# Editing a minibinder against a WYL domain-containing protein

The binder covers a patch of strands and neighbouring loops on a WYL domain-containing protein from Clavibacter michiganensis. Valine, phenylalanine and proline lie there among charged and polar residues. The 94-residue minibinder meets this surface with its first and fourth helices.

Target sequence: MSEGFDFKEVIDAREVIVFEYDGLPRRAEPATYGINSKGNIVLRACLVDGQSKTRTLPCWELYSVSKMVNTGATGQHFTDFTVAGYKRNDSQIATIWAEH

Starting binder: SVLREIRTVLEIIEAIVKKLQKKGPKKNSKRDKRLMKEILKKIEIGIKFIKQGDEKKAKKFARKIIKLIKKLQKTYGKPFKRLMKYLKKLLKQN

Computed backbone of the complex, before any changes:
């Protein structure tokens, strides 16, 4: 685990996370964790609060784990993703380590 | 909403403080240990007011947390710098 955060645990538990990304605070529902074809560790998540430079919230995002700073579990849980369209076997994640 | 954004920032600060408590007990002064405990307690209270929709009290506690973090920054200021700037911006919005 880069930075010591257990992304599999929060995916399995359906636990909401917070972090900084591109200098902005984020709150997200984690969905799929793995490594893409370029060798970068990534997290697919539903961004539910905070800021996005390019999209209206809530929205699906693919985050590079190396750019996630100060990641924390919130103790808040969810049952369904806030935005529809979650799919297993995310085509942008070549090797999946955790998913729903 | 501004309350949800404040909550997100407070929870990131909470994650940082808990990490500092865990990774640095031998380097944490008695003063810094007290500050960290007080920050975490005030975050908990601030979040309760956010859940109640009490914007005035939520912002009041966020300002108290900022003051405590400024004291802690003498030792650990780097991880809070951007968050403090962002939180202050949120507190100025009406």
């Amino acid at each position: 685990m880069s930075e010591g955060f257990d992304f599999k645990e929060v995916i399995d538990a359906r636990e909401v996370i917070v972090f900084e990304y591109d200098g902005l605070p984020r709150r997200a529902e984690p969905a799929t964790y793995g490594i893409n074809s370029k060798g970068n560790i990534v997290l697919r998540a539903c961004l539910v609060d905070g800021q996005s430079k390019t999209r209206t919230l809530p929205c699906w995002e693919l985050y590079s784990v190396s750019k996630m700073v100060n990641t924390g579990a919130t103790g808040q849980h969810f049952t369904d993703f806030t935005v529809a369209g979650y799919k297993r076997n995310d085509s942008q994640i070549a090797t999946i380590w955790a998913e729903h | 909403s501004v309350l949800r954004e404040i909550r997100t920032v407070l929870e990131i600060i909470e994650a940082i403080v808990k990490k500092l408590q865990k990774k640095g007990p031998k380097k944490n002064s008695k003063r810094d240990k007290r500050l960290m405990k007080e920050i975490l307690k005030k975050i908990e209270i601030g979040i309760k007011f956010i859940k109640q929709g009490d914007e005035k009290k939520a912002k009041k506690f966020a300002r108290k947390i900022i003051k405590l973090i400024k004291k802690l920054q003498k030792t650990y200021g780097k991880p809070f710098k951007r968050l403090m700037k962002y939180l202050k911006k949120l507190l100025k919005q009406n």

All structures and binding changes here come from computational prediction, not from measurement. Each round edits the parent, meaning the best design so far, and is compared with it.

## Round 1: alanine in place of Tyr86

Q: The binder's Tyr86, on helix 4, rests against target Pro25 and Gln51 and hydrogen-bonds to the latter. What does alanine do here?

A: Predicted affinity decreases. Ala86 keeps no consistent contact with the target, probably because a methyl group cannot span the gap that the ring filled.

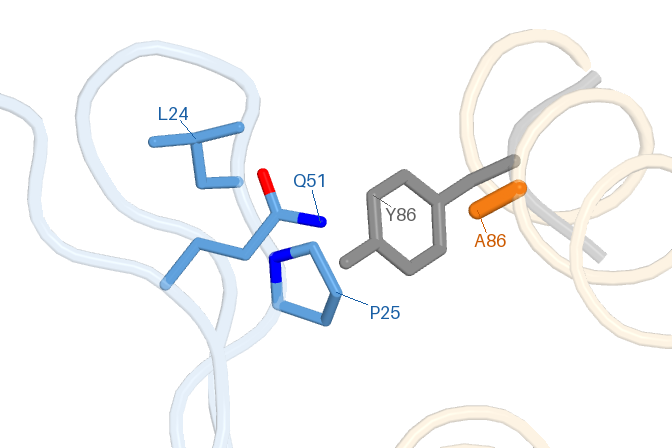
Alanine in place of Tyr86, with the old side chain gray, the new one orange, and target Leu24, Pro25 and Gln51 blue. In every panel, a dashed line is a polar contact in that particular model; the discussion ignores those that don't recur across predictions.

## Round 2: lysine in place of Arg4, serine in place of Thr8

Q: On binder helix 1, Arg4 forms a salt bridge with target Asp49, while Thr8 touches target Val18, Pro25 and Arg26 and hydrogen-bonds to Arg27. How do lysine and serine fare?

A: They come out far behind in the prediction, with no reliable placement of the binder. Losing threonine's methyl group may weaken packing, but the two edits cannot be separated.

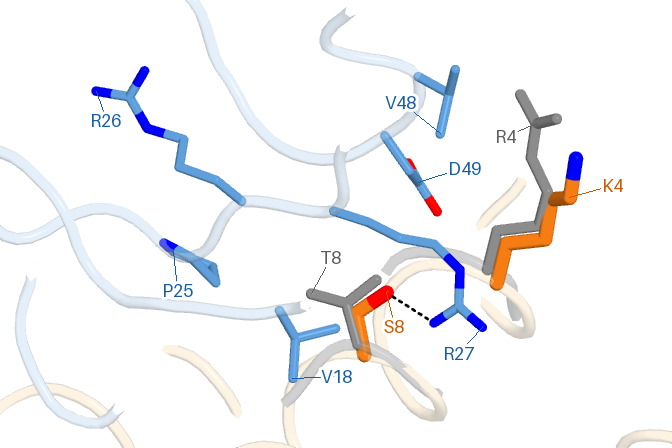
Lysine in place of Arg4 and serine in place of Thr8, with target Val18, Pro25, Arg27 and Asp49.

## Round 3: histidine in place of Ile12

Q: Ile12, on binder helix 1, nestles against target Val18, Phe19, Glu20 and Pro25. What happens with histidine?

A: Predicted affinity decreases sharply, and the bound arrangement becomes uncertain. A flat, polar ring is probably a poor match for this largely nonpolar spot.

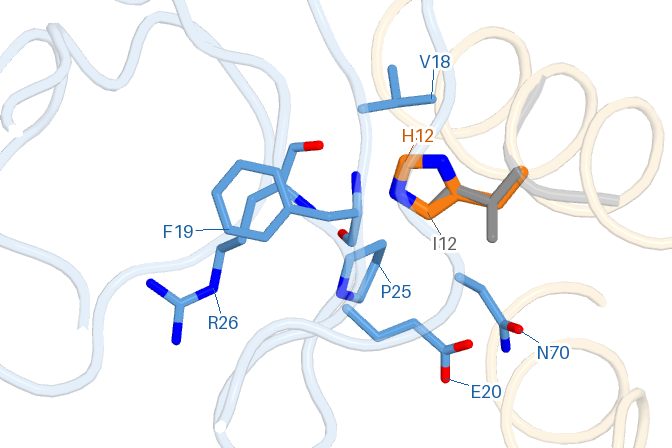
Histidine in place of Ile12, overlaid on the parent's pose beside target Val18, Phe19, Glu20 and Pro25.

## Round 4: methionine in place of Glu5, asparagine in place of Arg82

Q: Glu5, on binder helix 1, makes a backbone hydrogen bond with target Asp49 and also bonds to Gln51. Arg82, on helix 4, grazes target Glu20 and Gly23. What do methionine and asparagine bring?

A: The pair is computed to be favorable, and this design becomes the parent. Met5 only brushes target Asp49 and Gly50, as Asn82 does Glu20. Removing a negative charge near Asp49 may help, though neither edit can be credited alone.

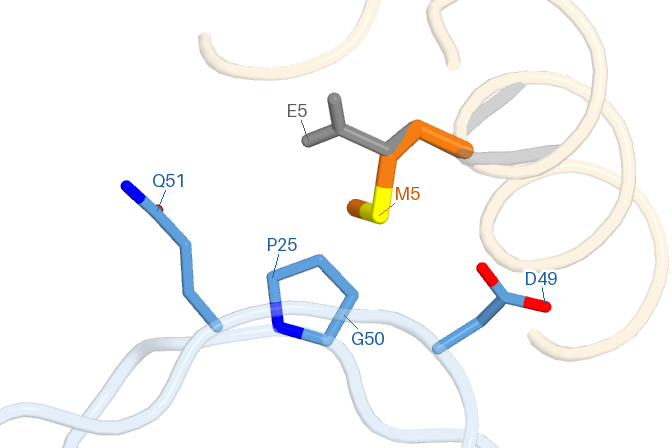
Methionine in place of Glu5, with target Asp49, Gly50 and Gln51.

## Round 5: asparagine in place of Arg4

Q: The binder's Arg4 lies against target Asp49 and pairs with its charge. What follows from a shorter, neutral asparagine?

A: Predicted affinity is about the same, so the parent stays. Asn4 hardly reaches Asp49, which suggests that the salt bridge contributes little.

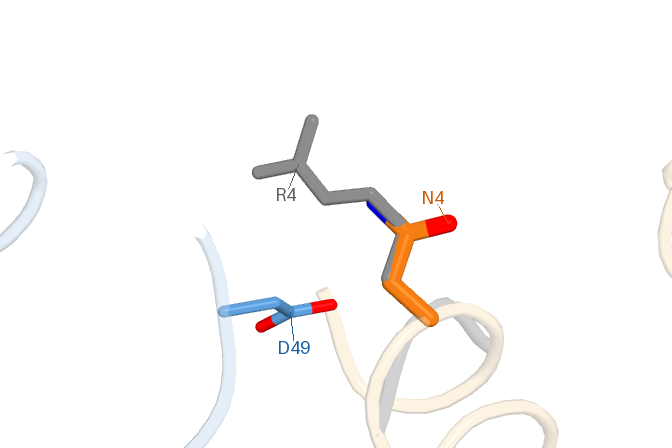
Asparagine in place of Arg4, beside target Asp49.

## Round 6: glutamine in place of Arg4

Q: Glutamine is one carbon longer than asparagine. How does it compare with the binder's Arg4 and its salt bridge to target Asp49?

A: The two come out level in the prediction, and arginine is kept. Gln4 leans on Asp49, and binder Met5 gains a backbone hydrogen bond to that residue. Again, the positive charge seems dispensable.

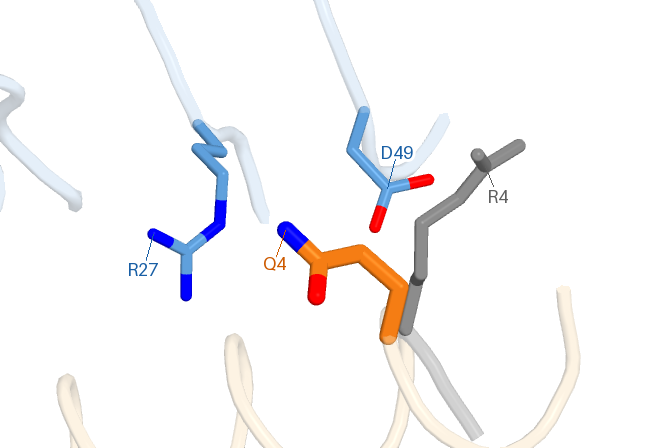
Glutamine in place of Arg4, with target Arg27 and Asp49.

## Round 7: serine in place of Val9

Q: Val9, on binder helix 1, sits against target Pro25. What does a small, polar serine change?

A: The edit is computed to be roughly neutral and is not kept. Ser9 only skims Pro25. Binder Thr8 trades its hydrogen bond to target Arg27 for packing, and binder Pro79 gains a backbone hydrogen bond to target Asn70. Valine's contact may be minor, or these shifts may offset its loss.

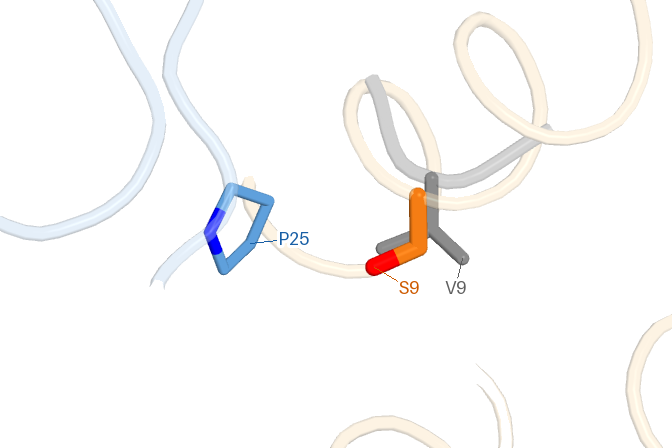
Serine in place of Val9, beside target Pro25.

## Round 8: lysine in place of Arg4, alanine in place of Asn82

Q: Binder Arg4 forms its salt bridge with target Asp49, and binder Asn82 lightly touches target Glu20. How do lysine and alanine do together?

A: They are expected to hurt binding. Lys4 meets Asp49 without a salt bridge, Ala82 still grazes Glu20, and binder Thr8 loses its hydrogen bond to target Arg27. Both bonds have been lost before without a predicted cost, so the contacts leave the cause unclear.

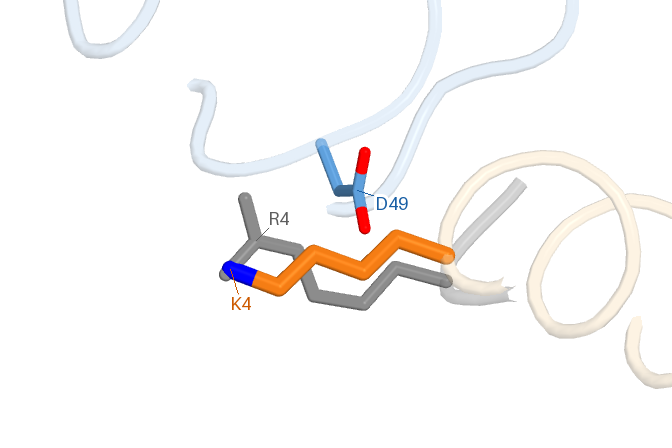
Lysine in place of Arg4, beside target Asp49.

## Round 9: glutamate in place of Thr8, threonine in place of Ile12

Q: Binder Thr8 touches target Pro25 and Arg26 and hydrogen-bonds to Arg27, while binder Ile12 covers target Val18, Phe19, Glu20 and Pro25. What comes of glutamate and threonine?

A: The combination is computed to be strongly unfavorable, and no dependable complex emerges. Both edits add polarity where the helix lies close against the target, so either could be responsible.

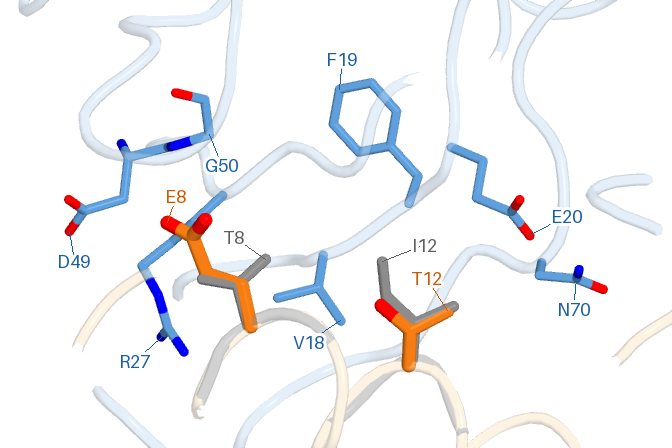
Glutamate in place of Thr8 and threonine in place of Ile12, overlaid on the parent's pose with target Val18, Glu20, Arg27 and Asp49.

## Round 10: aspartate in place of Ile12

Q: The binder's Ile12 contacts target Val18, Phe19, Glu20 and Pro25. What is the effect of aspartate?

A: Predicted affinity decreases greatly, leaving the binder's position in doubt. Burying a carboxylate is likely to be costly, especially beside the acidic Glu20.

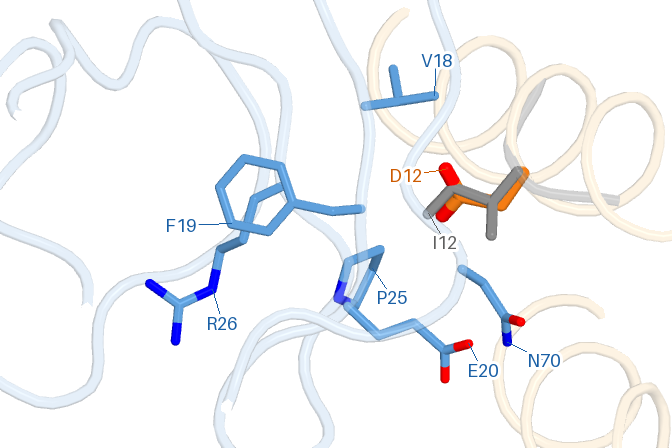
Aspartate in place of Ile12, overlaid on the parent's pose with target Val18, Phe19, Glu20 and Pro25.

## Round 11: arginine in place of Glu11, glutamate in place of Lys19

Q: On binder helix 1, Glu11 touches target Val18 and Thr74 and forms a salt bridge with Arg27. Binder Lys19 lies against target Met1 and hydrogen-bonds to its backbone. What if both charges are reversed?

A: The variant comes out far behind in the prediction. Arg11 keeps only Val18, and Glu19 touches Met1 without the bond. Binder Arg7 gains a salt bridge to target Asp49, while Thr8 loses its bond to target Arg27. Repulsion between Arg11 and Arg27 is a plausible cause, though it is not tested alone.

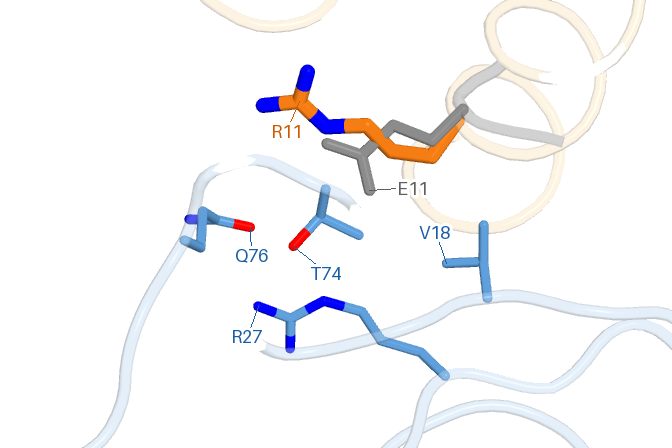
Arginine in place of Glu11, with target Val18, Arg27, Thr74 and Gln76.

## Round 12: histidine in place of Glu11, isoleucine in place of Lys19

Q: Binder Glu11 pairs with target Arg27, and binder Lys19 bonds to the backbone of target Met1. How do histidine and isoleucine compare?

A: Predicted affinity decreases. His11 touches target Val18 and Thr74 and hydrogen-bonds to Arg27, while Ile19 rests on Met1. Binder Arg7 and Thr8 change contacts as in the previous round. A hydrogen bond may be a weak substitute for the salt bridge, but Ile19 could also matter.

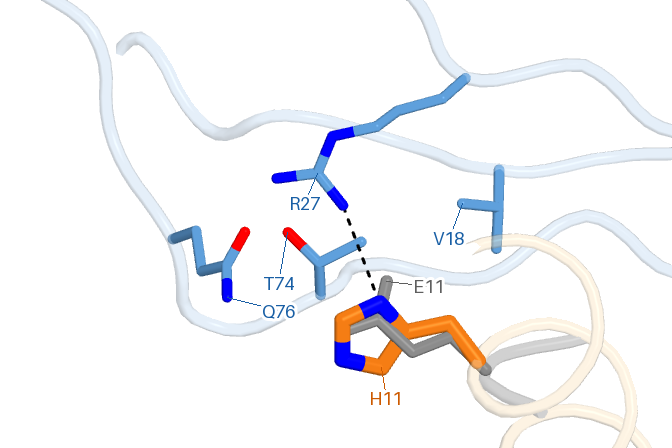
Histidine in place of Glu11, with target Val18, Arg27, Thr74 and Gln76.

## Round 13: leucine in place of Thr8

Q: The binder's Thr8 meets target Pro25 and Arg26 and hydrogen-bonds to Arg27. What does the larger, nonpolar leucine do?

A: It is expected to make little difference, and the parent stays. Leu8 spreads across target Val18, Pro25, Arg26 and Arg27. The hydroxyl appears unnecessary when nonpolar packing takes its place.

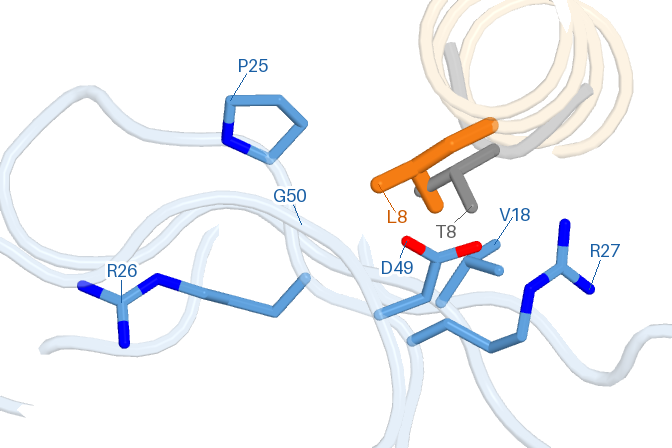
Leucine in place of Thr8, with target Val18, Pro25, Arg26 and Arg27.

## Round 14: tyrosine in place of Leu83

Q: Leu83, on binder helix 4, leans on target Glu20. How does tyrosine fare?

A: The edit is computed to be unfavorable. Tyr83 still touches Glu20 and hydrogen-bonds to both it and target Asn70, but binder Ile12 loses contact with Glu20. The bulky ring may disturb packing that is worth more than the new bonds.

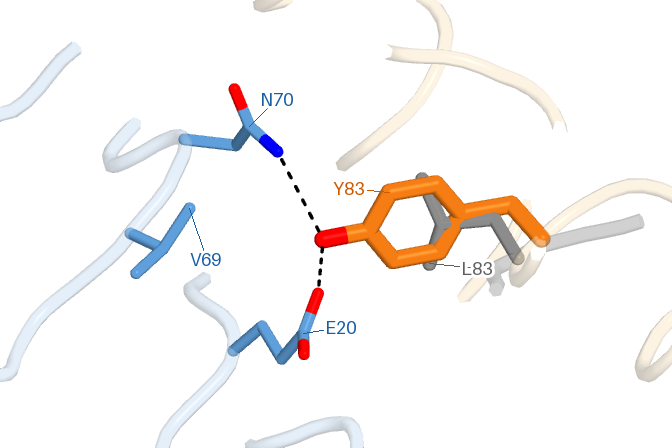
Tyrosine in place of Leu83, with target Glu20, Val69 and Asn70.

## Round 15: aspartate in place of Ala15

Q: Ala15, on binder helix 1, just reaches the target loop at Asn70, Thr71 and Gly72. What happens with aspartate?

A: It is expected to hurt binding. Asp15 presses on Gly72, and binder Met5 and Tyr86 gain contacts with target Asp49 and Leu24, respectively. Added contacts do not explain the decline; stripping water from the carboxylate might.

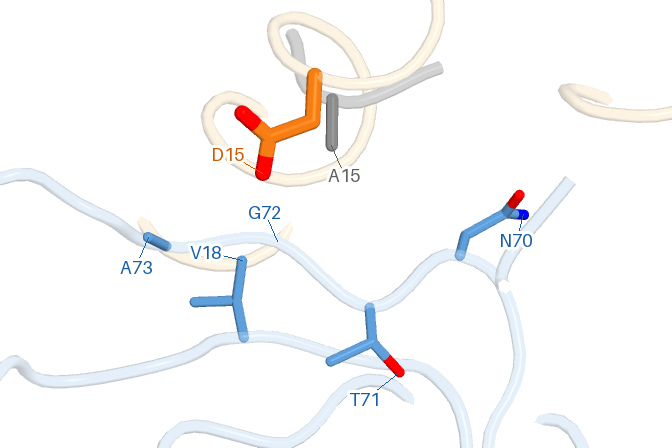
Aspartate in place of Ala15, with target Asn70, Thr71 and Gly72.

## Round 16: threonine in place of Ile12

Q: Binder Ile12 sits on target Val18, Phe19, Glu20 and Pro25. What does threonine, which is also branched, do on its own?

A: Predicted affinity decreases steeply, and the binder cannot be placed with any certainty. Branching alone seems insufficient, and the site probably needs isoleucine's nonpolar bulk.

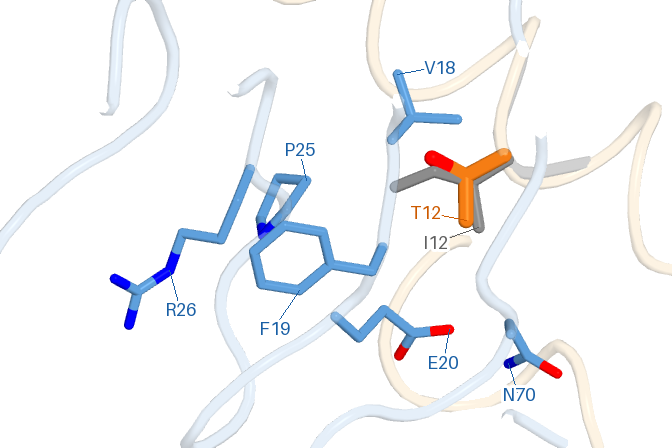
Threonine in place of Ile12, with target Val18, Phe19, Glu20 and Pro25.

## Round 17: glutamate in place of Thr8

Q: Binder Thr8 hydrogen-bonds to target Arg27 and touches Pro25 and Arg26. What does glutamate alone do here?

A: It is computed to be highly unfavorable, with no trustworthy bound arrangement. Despite the nearby arginine, a long acidic side chain may fit poorly or be repelled by target Asp49.

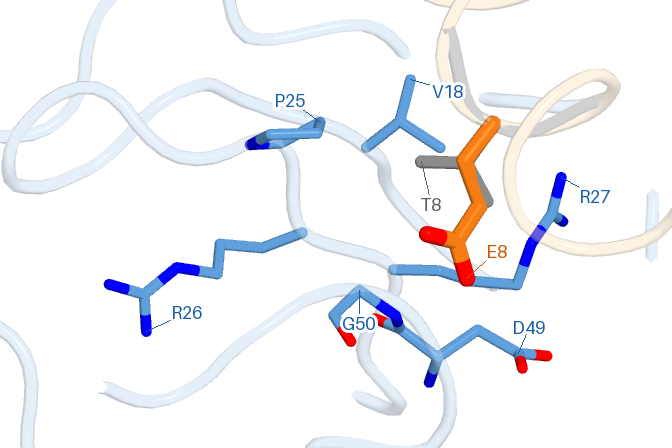
Glutamate in place of Thr8, overlaid on the parent's pose with target Pro25, Arg26, Arg27 and Asp49.

## Round 18: valine in place of Thr8

Q: Binder Thr8 lies against target Pro25 and Arg26 and hydrogen-bonds to Arg27. What if valine swaps its hydroxyl for a methyl group?

A: Predicted affinity increases, and this design becomes the parent. Val8 fits against target Pro25, Arg26, Arg27 and Asp49. Binder Lys19 gains a hydrogen bond to the backbone of target Thr71, and binder Pro79 a backbone hydrogen bond to target Asn70. Valine probably suits the site by being both nonpolar and as compact as threonine.

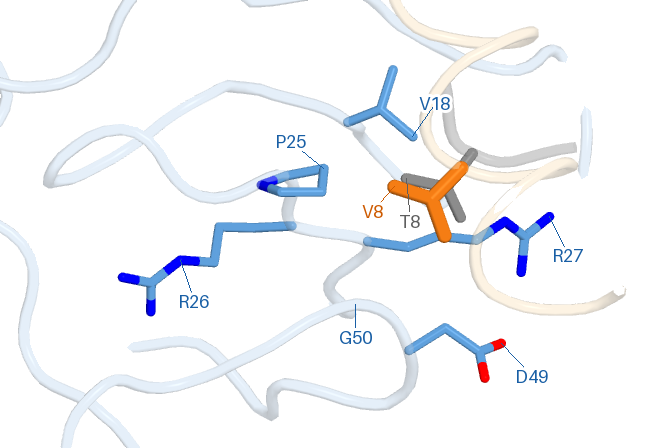
Valine in place of Thr8, with target Pro25, Arg26, Arg27 and Asp49.

## Round 19: histidine in place of Glu11

Q: Binder Glu11 now touches target Val18 and Arg27, forming a salt bridge with the latter. What does histidine do by itself?

A: It comes out far behind in the prediction. His11 touches target Val18 and Thr74 and hydrogen-bonds to Gln76, leaving Arg27. The new bonds from binder Lys19 and Pro79 also disappear, suggesting that the salt bridge helps seat the whole binder.

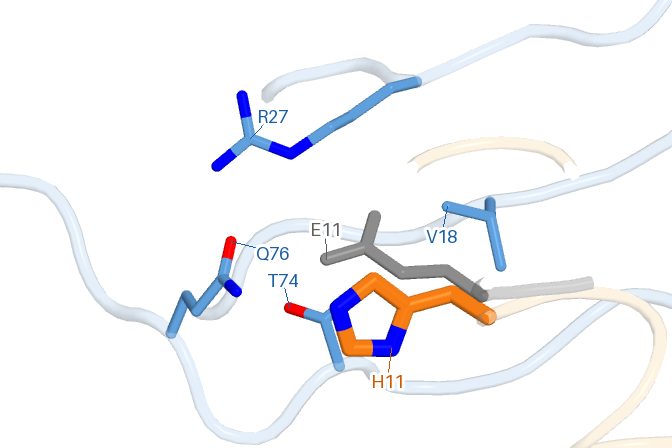
Histidine in place of Glu11, with target Val18, Arg27, Thr74 and Gln76.

## The resulting design

The best design is that of round 18, with methionine in place of Glu5, valine in place of Thr8 and asparagine in place of Arg82. It comes out far ahead of the start in the prediction, and its interface is modelled with confidence.

Final binder: SVLRMIRVVLEIIEAIVKKLQKKGPKKNSKRDKRLMKEILKKIEIGIKFIKQGDEKKAKKFARKIIKLIKKLQKTYGKPFKNLMKYLKKLLKQN

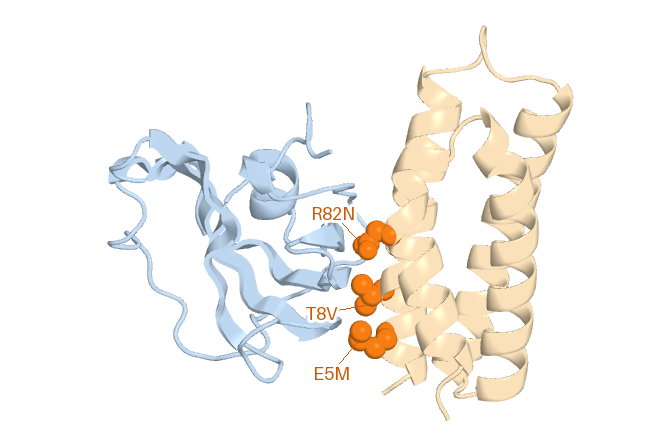
The final complex, with the target pale blue, the binder pale orange and the side chains changed from the start as orange spheres.

## What this target wants from a binder

The predictions favor an interface carried by binder positions 8, 11 and 12 on helix 1. Position 8 does best with a compact, nonpolar valine against target Pro25, Arg26 and Arg27, while leucine only matches threonine. Position 11 favors glutamate paired with target Arg27. Position 12 favors isoleucine over target Val18, Phe19, Glu20 and Pro25.

On helix 4, the predictions prefer tyrosine to alanine at position 86, reaching target Pro25 and Gln51, and leucine to tyrosine at 83. Binder positions 4 and 9 tolerate the neutral polar residues tried, while Met5 and Asn82 are supported only as a pair.

The predictions argue against polar or charged residues at binder position 12, acids at 8 or 15, and giving up the acid at 11. Extra hydrogen bonds do not by themselves raise predicted affinity on this surface, where close nonpolar fit and a well-placed charge pair appear to matter more.